# Editing a minibinder against TsaB

The target is TsaB from Flavobacteriales, the type 1 dimerization subunit of the tRNA (adenosine(37)-N6)-threonylcarbamoyltransferase complex.

Target sequence: MKILYLETSSKNCSVAISDDEKLLCSTEEVSENYKQSESLHTFVEWALEGAELTMKDIDVVSLGRGPGSYTGLRIGAASAKGFCYGLKIPLVAVNSMESMVEPFLGQNYELIIPLVDARRMEVYTAVYNGISGEELSQTEAKILDENSFEEFKDKKVLFVGDGALKAKEVLQLPNAEFNTEIYPSAQYLIKKTLEKIKNEDFEDIAYFEPFYLKDFHGVKKKSKSEE

Starting binder sequence: SLEGLSPEELPKAIEEQIKAAIKLRKVKRISIKIAKEVGKDPSTRKTARKYIKLIREAKTAEDAAFLHIKFMRIAKRPLNVDLAGPKIYQGV

Modelled complex:
């Protein structure tokens, strides 16, 4: 089964192609400017060439649904829907935070907590079991202060993502470790995508929306306010 | 238009053009170096010469990168490279 993965929720514009669990090609670039993430279709073309495939060979599209960059999520969702509609193939959507957790599973951490930078002292976050990768809390927007995550002060915790830098400056957790250099990456969607395919957990292309978590936090949805 | 830029806008536009030119030059240098090394193998030498010429003639970093990917695929060599920004690799 040939799967195309798109992950555009962050500064990392990331594309991957797999044959079942086997990564065939990955193309990605972290950019200081989100406008370069609009090169998504160029990266798809590169990944297909590297995998020795064409778009007609793709059986499923998987999309990192966010949370993250509003503009990046819209681009990724529009591209994923376009591919799925044009090829009549299913869409799978995965929480983009899982792609930041996956690389660190089983590495002597009790908890892995992705932190996606939002604005000011706000992050998108969820708590994951560091061994199993199970989501232990709902994904939320959280305003960081010195008391944030104090319930985990006695745990081996890894904070990951571009929000981890601001967390390191504010949190009072001397035993916590921080990795500020990790971004969501398309290749780390493979495991969860295969699980969702096995369970027939597909999105309805007509009604699918990225995870616009900011609107959930009591703020009016950006897409609704622009209408 | 780019030609209609104000004095305040022009320095930024020139800076972006210089950045693009530097990126193109770096991508060409990296990709041609790899192609020359691969082309030491007689079985890939003719193809390497063809793609070195195509890469030298490329007008954008994106086109030079695509030509590199295509060459390495034809030459049956693994893709594990940082092309001055974009990272391209195969799974192990």
């Amino acid at each position: 089964m040939k799967i195309l993965y798109l992950e555009t929720s962050s500064k990392n514009c990331s594309v991957a192609i797999s044959d079942d669990e086997k990564l065939l090609c990955s193309t990605e670039e972290v950019s200081e400017n989100y406008k370069q993430s609009e090169s998504l279709h160029t990266f798809v073309e590169w990944a297909l060439e590297g995998a020795e495939l064409t778009m007609k060979d793709i059986d499923v599209v998987s999309l990192g649904r966010g949370p993250g960059s509003y503009t990046g999520l819209r681009i990724g969702a529009a591209s994923a829907k376009g591919f799925c509609y044009g090829l009549k193939i299913p869409l799978v959507a995965v929480n983009s935070m899982e792609s930041m957790v996956e690389p660190f599973l089983g590495q002597n951490y009790e908890l892995i907590i992705p932190l996606v930078d939002a604005r000011r002292m706000e992050v998108y976050t969820a708590v994951y079991n560091g061994i199993s990768g199970e989501e232990l809390s709902q994904t939320e927007a959280k305003i960081l202060d010195e008391n944030s995550f104090e319930e985990f002060k006695d745990k081996k915790v890894l904070f990951v993502g571009d929000g981890a830098l601001k967390a390191k400056e504010v949190l009072q957790l001397p035993n916590a470790e921080f990795n500020t250099e990790i971004y969501p990456s398309a290749q780390y969607l493979i495991k969860k995508t295969l699980e969702k395919i096995k369970n027939e957990d597909f999105e309805d292309i007509a009604y699918f929306e990225p995870f616009y978590l900011k609107d959930f936090h009591g703020v009016k949805k950006k897409s609704k306010s622009e209408e | 238009s780019l030609e209609g830029l104000s004095p305040e806008e022009l320095p930024k536009a020139i800076e972006e053009q210089i950045k693009a030119a530097i990126k193109l030059r770096k991508v060409k240098r990296i990709s041609i170096k790899i192609a020359k090394e691969v082309g030491k193998d007689p079985s890939t030498r003719k193809t390497a010469r063809k793609y070195i010429k195509l890469i030298r003639e490329a007008k954008t970093a994106e086109d030079a990168a695509f030509l590199h990917i295509k060459f390495m695929r034809i030459a049956k060599r693994p893709l594990n490279v940082d092309l001055a920004g974009p990272k391209i690799y195969q799974g192990v």

All structures and effects on binding described here are computed predictions, not laboratory measurements.

## Arg73→Tyr + Pro86→Gln

Carrying Arg73→Tyr + Pro86→Gln, the binder is predicted to bind worse than the starting design. Originally, Arg73 in binder helix 3 forms a salt bridge with target Glu49, and Pro86 in binder strand 2 rests against target Glu29 and Trp46. The candidate cannot be placed reliably on the target, so the lost charge and the lost ring both remain suspects. Neither edit is kept.

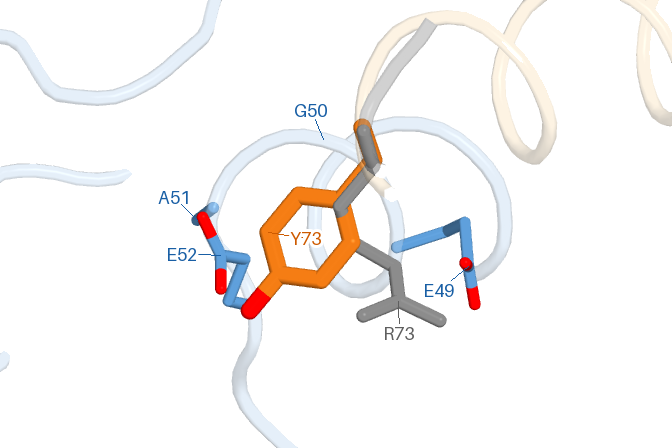
Arg73→Tyr laid onto the earlier pose, with the old side chain gray, the new one orange, and target Glu49, Gly50, Ala51 and Glu52 blue. Throughout, dashed lines are the polar contacts of just the one model drawn; only those that persist from model to model count as bonds in the text.

## Gly85→His

Gly85→His renders the binder less potent in predicted binding and is dropped. This loop glycine only grazes target Glu28 and Glu29, and with histidine the binding geometry becomes uncertain. The loop may need glycine's small size or backbone freedom.

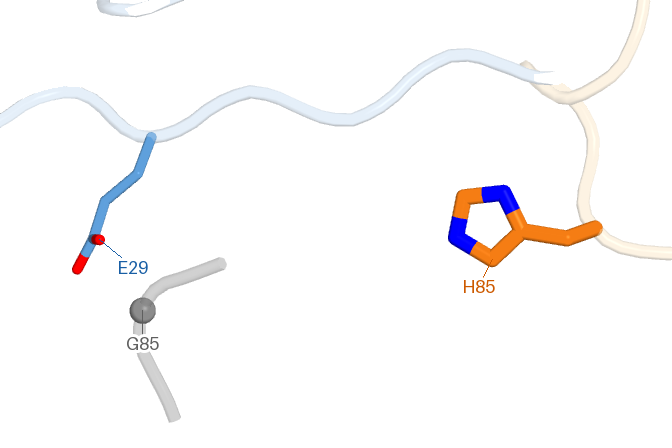
Gly85→His laid onto the earlier pose, beside target Glu29.

## Lys76→Arg + Gln90→Ile

The Lys76→Arg + Gln90→Ile variant is expected to bind the target far better. In a binder loop, Lys76 has no stable partner, whereas Arg76 forms a salt bridge with target Glu52. In strand 2, Gln90 only brushes the target, whereas Ile90 settles against target Gly50. Glycine has no side chain, so it can leave room for a compact nonpolar group.

Binder Arg73 also gains a hydrogen bond to the backbone of target Glu49, while binder Gly91 loses its backbone bond to target Leu23. This comparison cannot separate the edits, and both enter the best design so far.

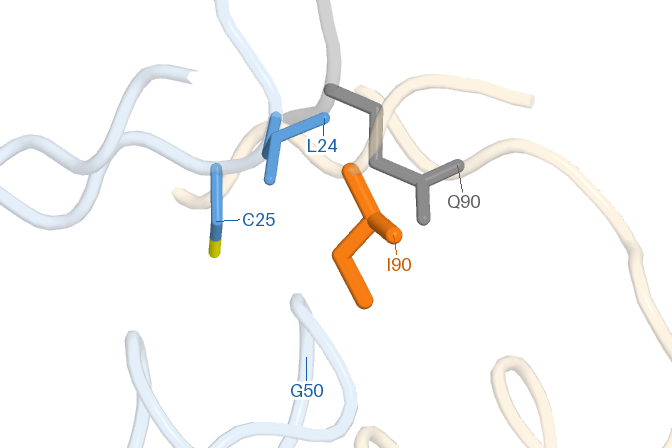
Gln90→Ile beside target Leu24, Cys25 and Gly50.

## Glu62→Leu + Tyr89→His

Carrying Glu62→Leu + Tyr89→His, the binder is predicted to bind far worse than the best design so far. In helix 3, leucine still touches target Trp46 but gives up the hydrogen bond and packing that Glu62 makes with target Thr42. In strand 2, histidine preserves tyrosine's contact with target Leu23 and its backbone bond to target Ser26. The lost Thr42 contacts or the smaller, more polar ring may outweigh any relief from removing a negative charge near target Glu45. Both edits are dropped.

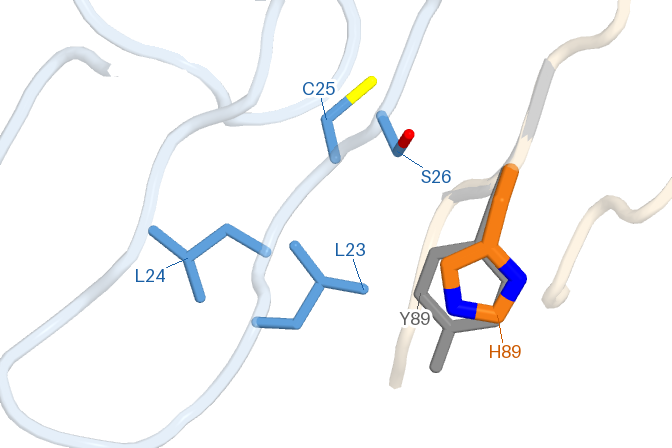
Tyr89→His beside target Leu23, Leu24, Cys25 and Ser26.

## Ile90→Tyr

Ile90→Tyr renders the binder far less potent in modelled binding. Tyrosine reaches target Cys25 as well as Gly50, but binder Ile88 loses contact with target Thr27, and binder Arg73 and Gly91 lose hydrogen bonds to the backbones of target Glu49 and Leu24, respectively. The bulky ring plausibly pries the neighboring surfaces apart. Ile90 stays.

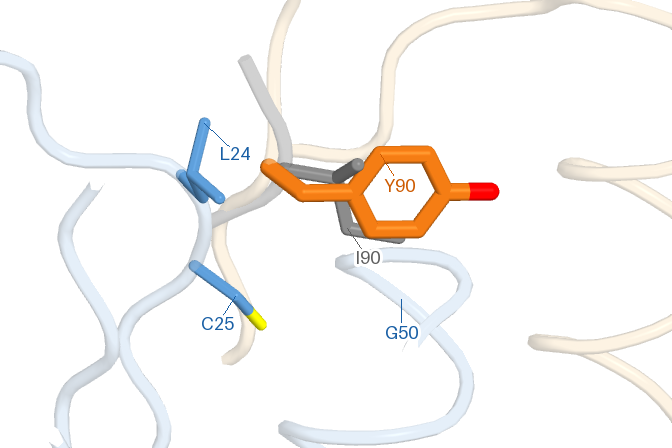
Ile90→Tyr beside target Leu24, Cys25 and Gly50.

## Ile69→Phe + Ile88→Leu

The Ile69→Phe + Ile88→Leu variant is expected to bind far worse and is discarded. Both isoleucines touch target Trp46, Ile69 from helix 3 and Ile88 from strand 2. No dependable arrangement emerges for the candidate. A larger ring or a shifted branch point may spoil the fit around the tryptophan, even though both replacements are hydrophobic.

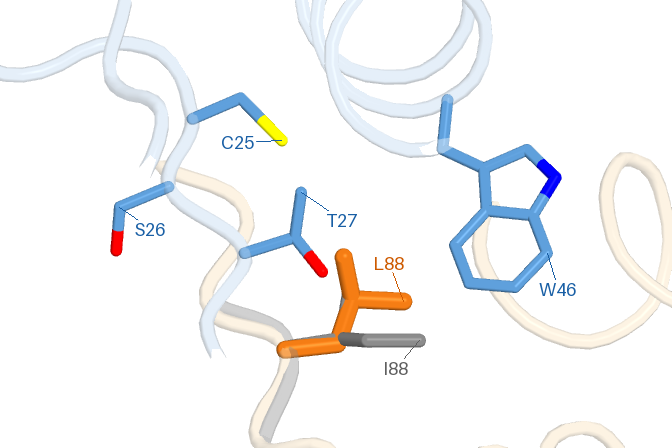
Ile88→Leu with target Cys25, Ser26, Thr27 and Trp46.

## Ala65→Leu + Lys70→Arg

Carrying Ala65→Leu + Lys70→Arg, the binder is predicted to bind far worse. In helix 3, Ala65 lies against target Trp46 and Lys70 against target Glu49. The candidate's placement is too uncertain to reveal new contacts. Leucine may crowd a space suited to alanine, although arginine could also be responsible. Neither is kept.

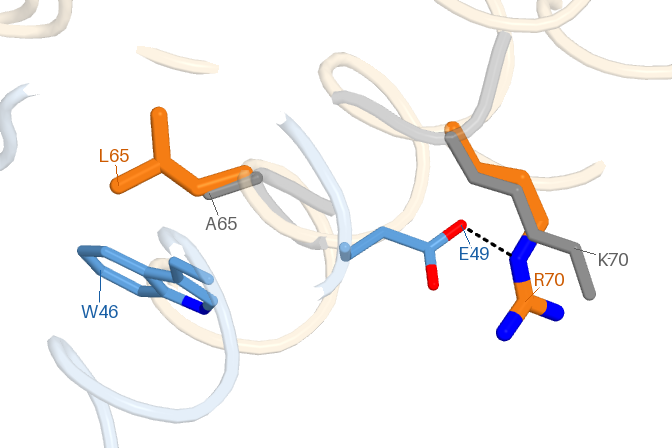
Ala65→Leu + Lys70→Arg with target Trp46 and Glu49.

## His68→Leu

His68→Leu renders the binder more potent in predicted binding and joins the best design so far. Neither residue at this helix 3 position touches the target consistently, so contacts do not explain the gain. Leucine favors helices and might stabilize the binder's own fold.

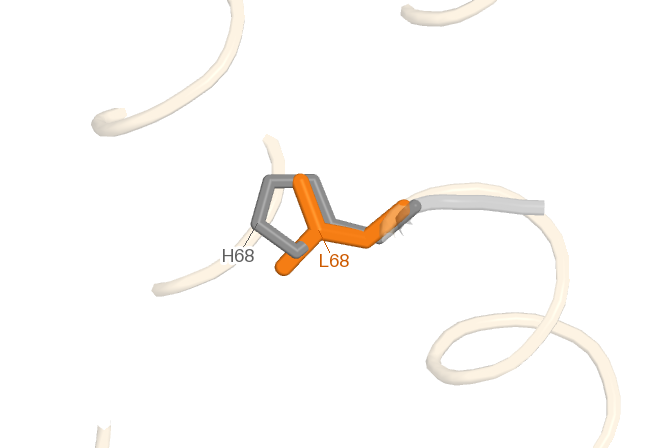
His68→Leu, with no target residue close enough to draw.

## Ile18→Arg + Pro86→Phe

The Ile18→Arg + Pro86→Phe variant is expected to bind better. Position 18 in helix 1 has no lasting target contact before or after. Phe86 meets the same target residues as proline, namely Glu29, Phe43 and Trp46, while binder Ile88 loses contact with target Thr27. An aromatic ring may cover this largely aromatic patch more fully, but its contribution is not isolated. Both edits are carried forward.

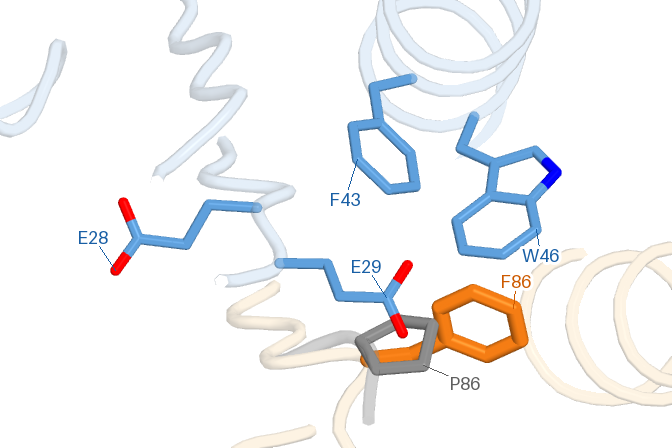
Pro86→Phe with target Glu28, Glu29, Phe43 and Trp46.

## Arg29→Lys

Carrying Arg29→Lys, the binder is predicted to bind much like the best design so far. The swap preserves a positive charge in binder helix 1, and neither side chain steadily engages the target. Arg29 stays.

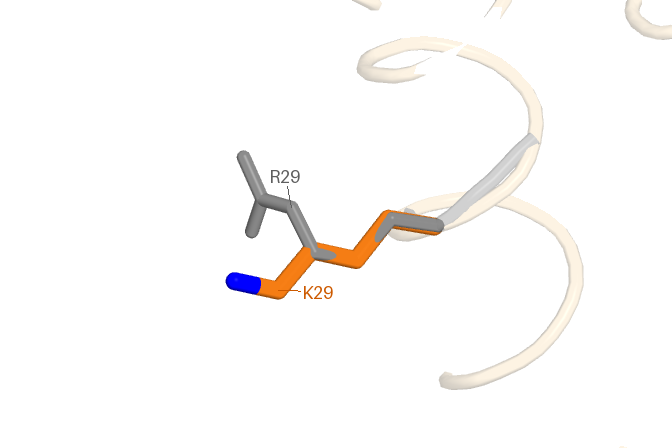
Binder Arg29→Lys, with no target residue within drawing range.

## Arg76→Lys

Arg76→Lys leaves predicted binding about the same, although it removes the salt bridge to target Glu52. That bridge appears dispensable here. This reversal suggests that Gln90→Ile supplies most of the gain from the earlier pair, though the binder has since changed elsewhere. Arg76 is retained.

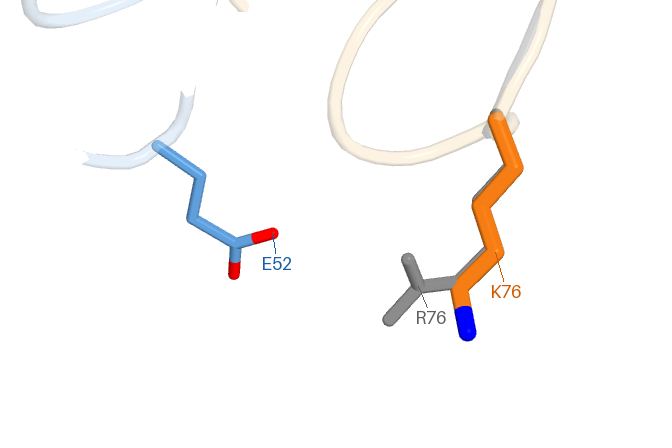
Arg76→Lys beside target Glu52.

## Lys87→Arg

The Lys87→Arg variant is expected to bind about equally well. Arginine keeps the backbone hydrogen bond from strand 2 to target Glu28 and adds packing and a salt bridge with that residue. Surface ion pairs often barely repay the cost of shedding water, which may explain the lack of gain. Lys87 stays.

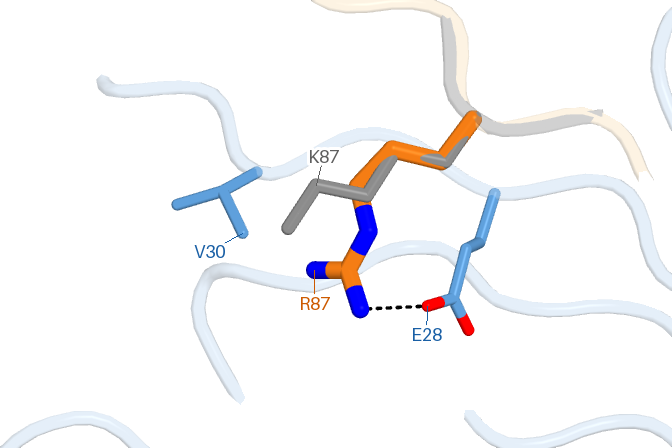
Lys87→Arg with target Glu28 and Val30.

## Ala84→Glu

Carrying Ala84→Glu, the binder is predicted to bind about as well as before. Either loop residue only skims target Glu29, so the added negative charge is probably too peripheral to matter. The edit is not adopted.

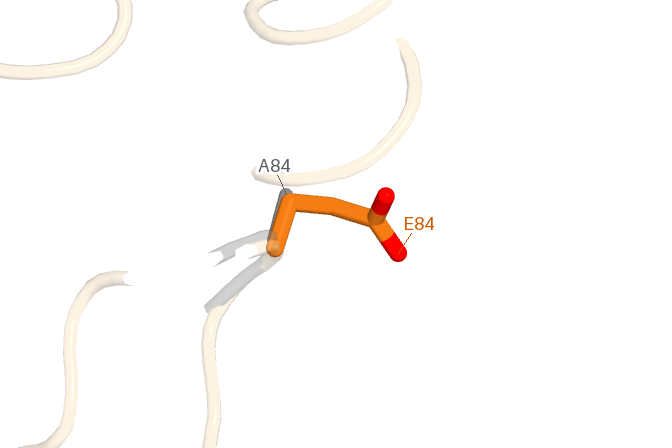
Ala84→Glu, with no target residue near enough to show.

## Glu62→Arg + Gly85→Arg

Glu62→Arg + Gly85→Arg renders the binder far less potent in modelled binding. Arg62 keeps contact with target Trp46 and adds a hydrogen bond to target Thr42. Arg85 gains a backbone bond with target Val30 and a salt bridge with target Glu32.

Elsewhere, binder Arg73 loses its hydrogen bond to the backbone of target Glu49 and its salt bridge with target Glu52, and binder Tyr89 loses contact with target Cys25. The new contacts may pull the binder out of position, though neither edit can be singled out. Both are dropped.

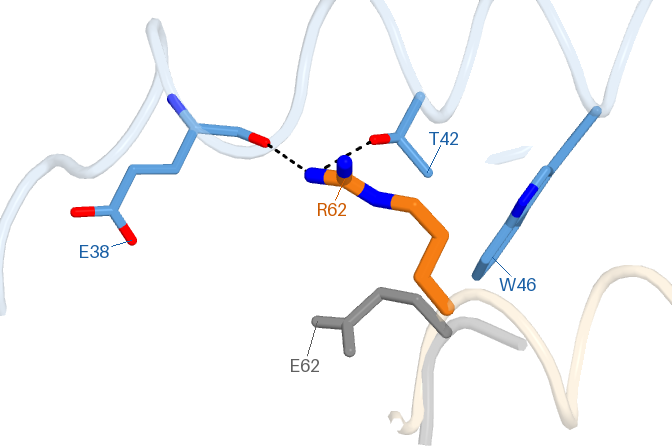
Glu62→Arg with target Glu38, Thr42 and Trp46.

## Lys87→His

The Lys87→His variant is expected to bind about equally well, and lysine stays. The hydrogen bond to target Glu28 persists. Since lysine, arginine and histidine fare alike, this position seems to contribute mainly through its backbone.

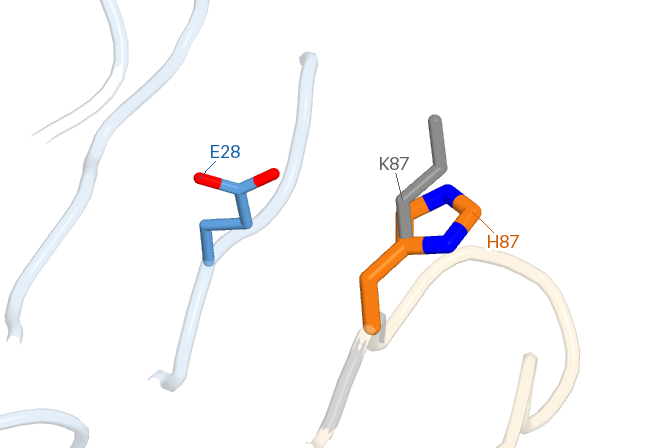
Lys87→His beside target Glu28.

## Arg73→Lys

Carrying Arg73→Lys, the binder is predicted to bind much like the best design so far. Lysine still lies against target Glu49 and Glu52 and keeps the Glu49 salt bridge, but loses the Glu52 bridge and the hydrogen bond to the Glu49 backbone. A long, positive side chain paired with Glu49 may be enough. Arg73 is retained.

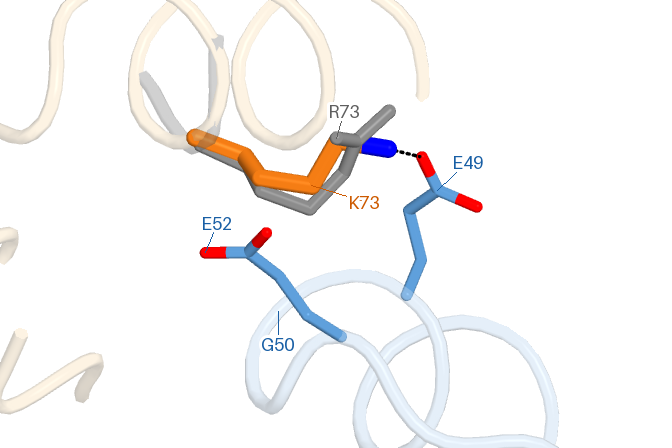
Arg73→Lys with target Glu49, Gly50 and Glu52.

## The resulting design

The best design overall carries Ile18→Arg + His68→Leu + Lys76→Arg + Pro86→Phe + Gln90→Ile. It is predicted to bind far better than the starting design, with a confidently modelled interface.

Final binder sequence: SLEGLSPEELPKAIEEQRKAAIKLRKVKRISIKIAKEVGKDPSTRKTARKYIKLIREAKTAEDAAFLLIKFMRIARRPLNVDLAGFKIYIGV

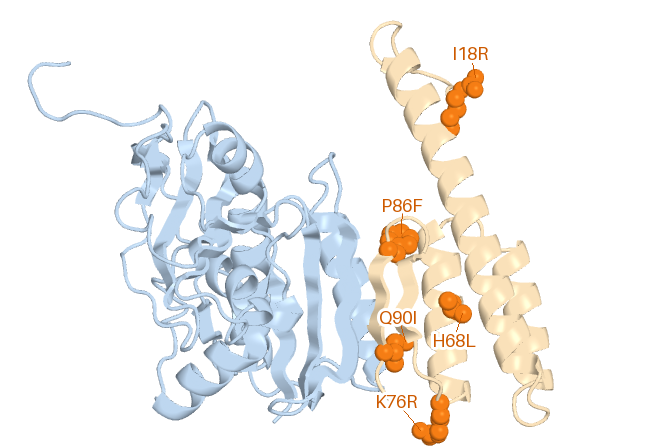
The final complex, with the target pale blue, the binder pale orange and side chains that differ from the start as orange spheres.

## What this target wants from a binder

The predictions favor a close nonpolar fit around target Trp46, supplied by a small Ala65, branched Ile69 and Ile88, and aromatic Phe66 and Phe86 on the binder. Over target Gly50, they favor isoleucine at binder position 90. Leucine at binder position 68 also helps, apparently indirectly.

Binder residues 87, 89 and 91 form backbone hydrogen bonds with target Glu28, Ser26 and Leu24, respectively, and position 87 tolerates several side chains. Positive binder residues complement the acidic surface, with Lys23 meeting target Glu29 and either arginine or lysine at 73 meeting target Glu49. Extra salt bridges from binder positions 76 and 87 bring little predicted benefit.

The predictions argue against tyrosine at binder position 90 and against replacing Gly85. Paired edits also suggest caution about enlarging Ala65 or Ile69 and about changing Glu62, Lys70, Ile88 or Tyr89. Above all, they disfavor adding contacts at the expense of the existing fit.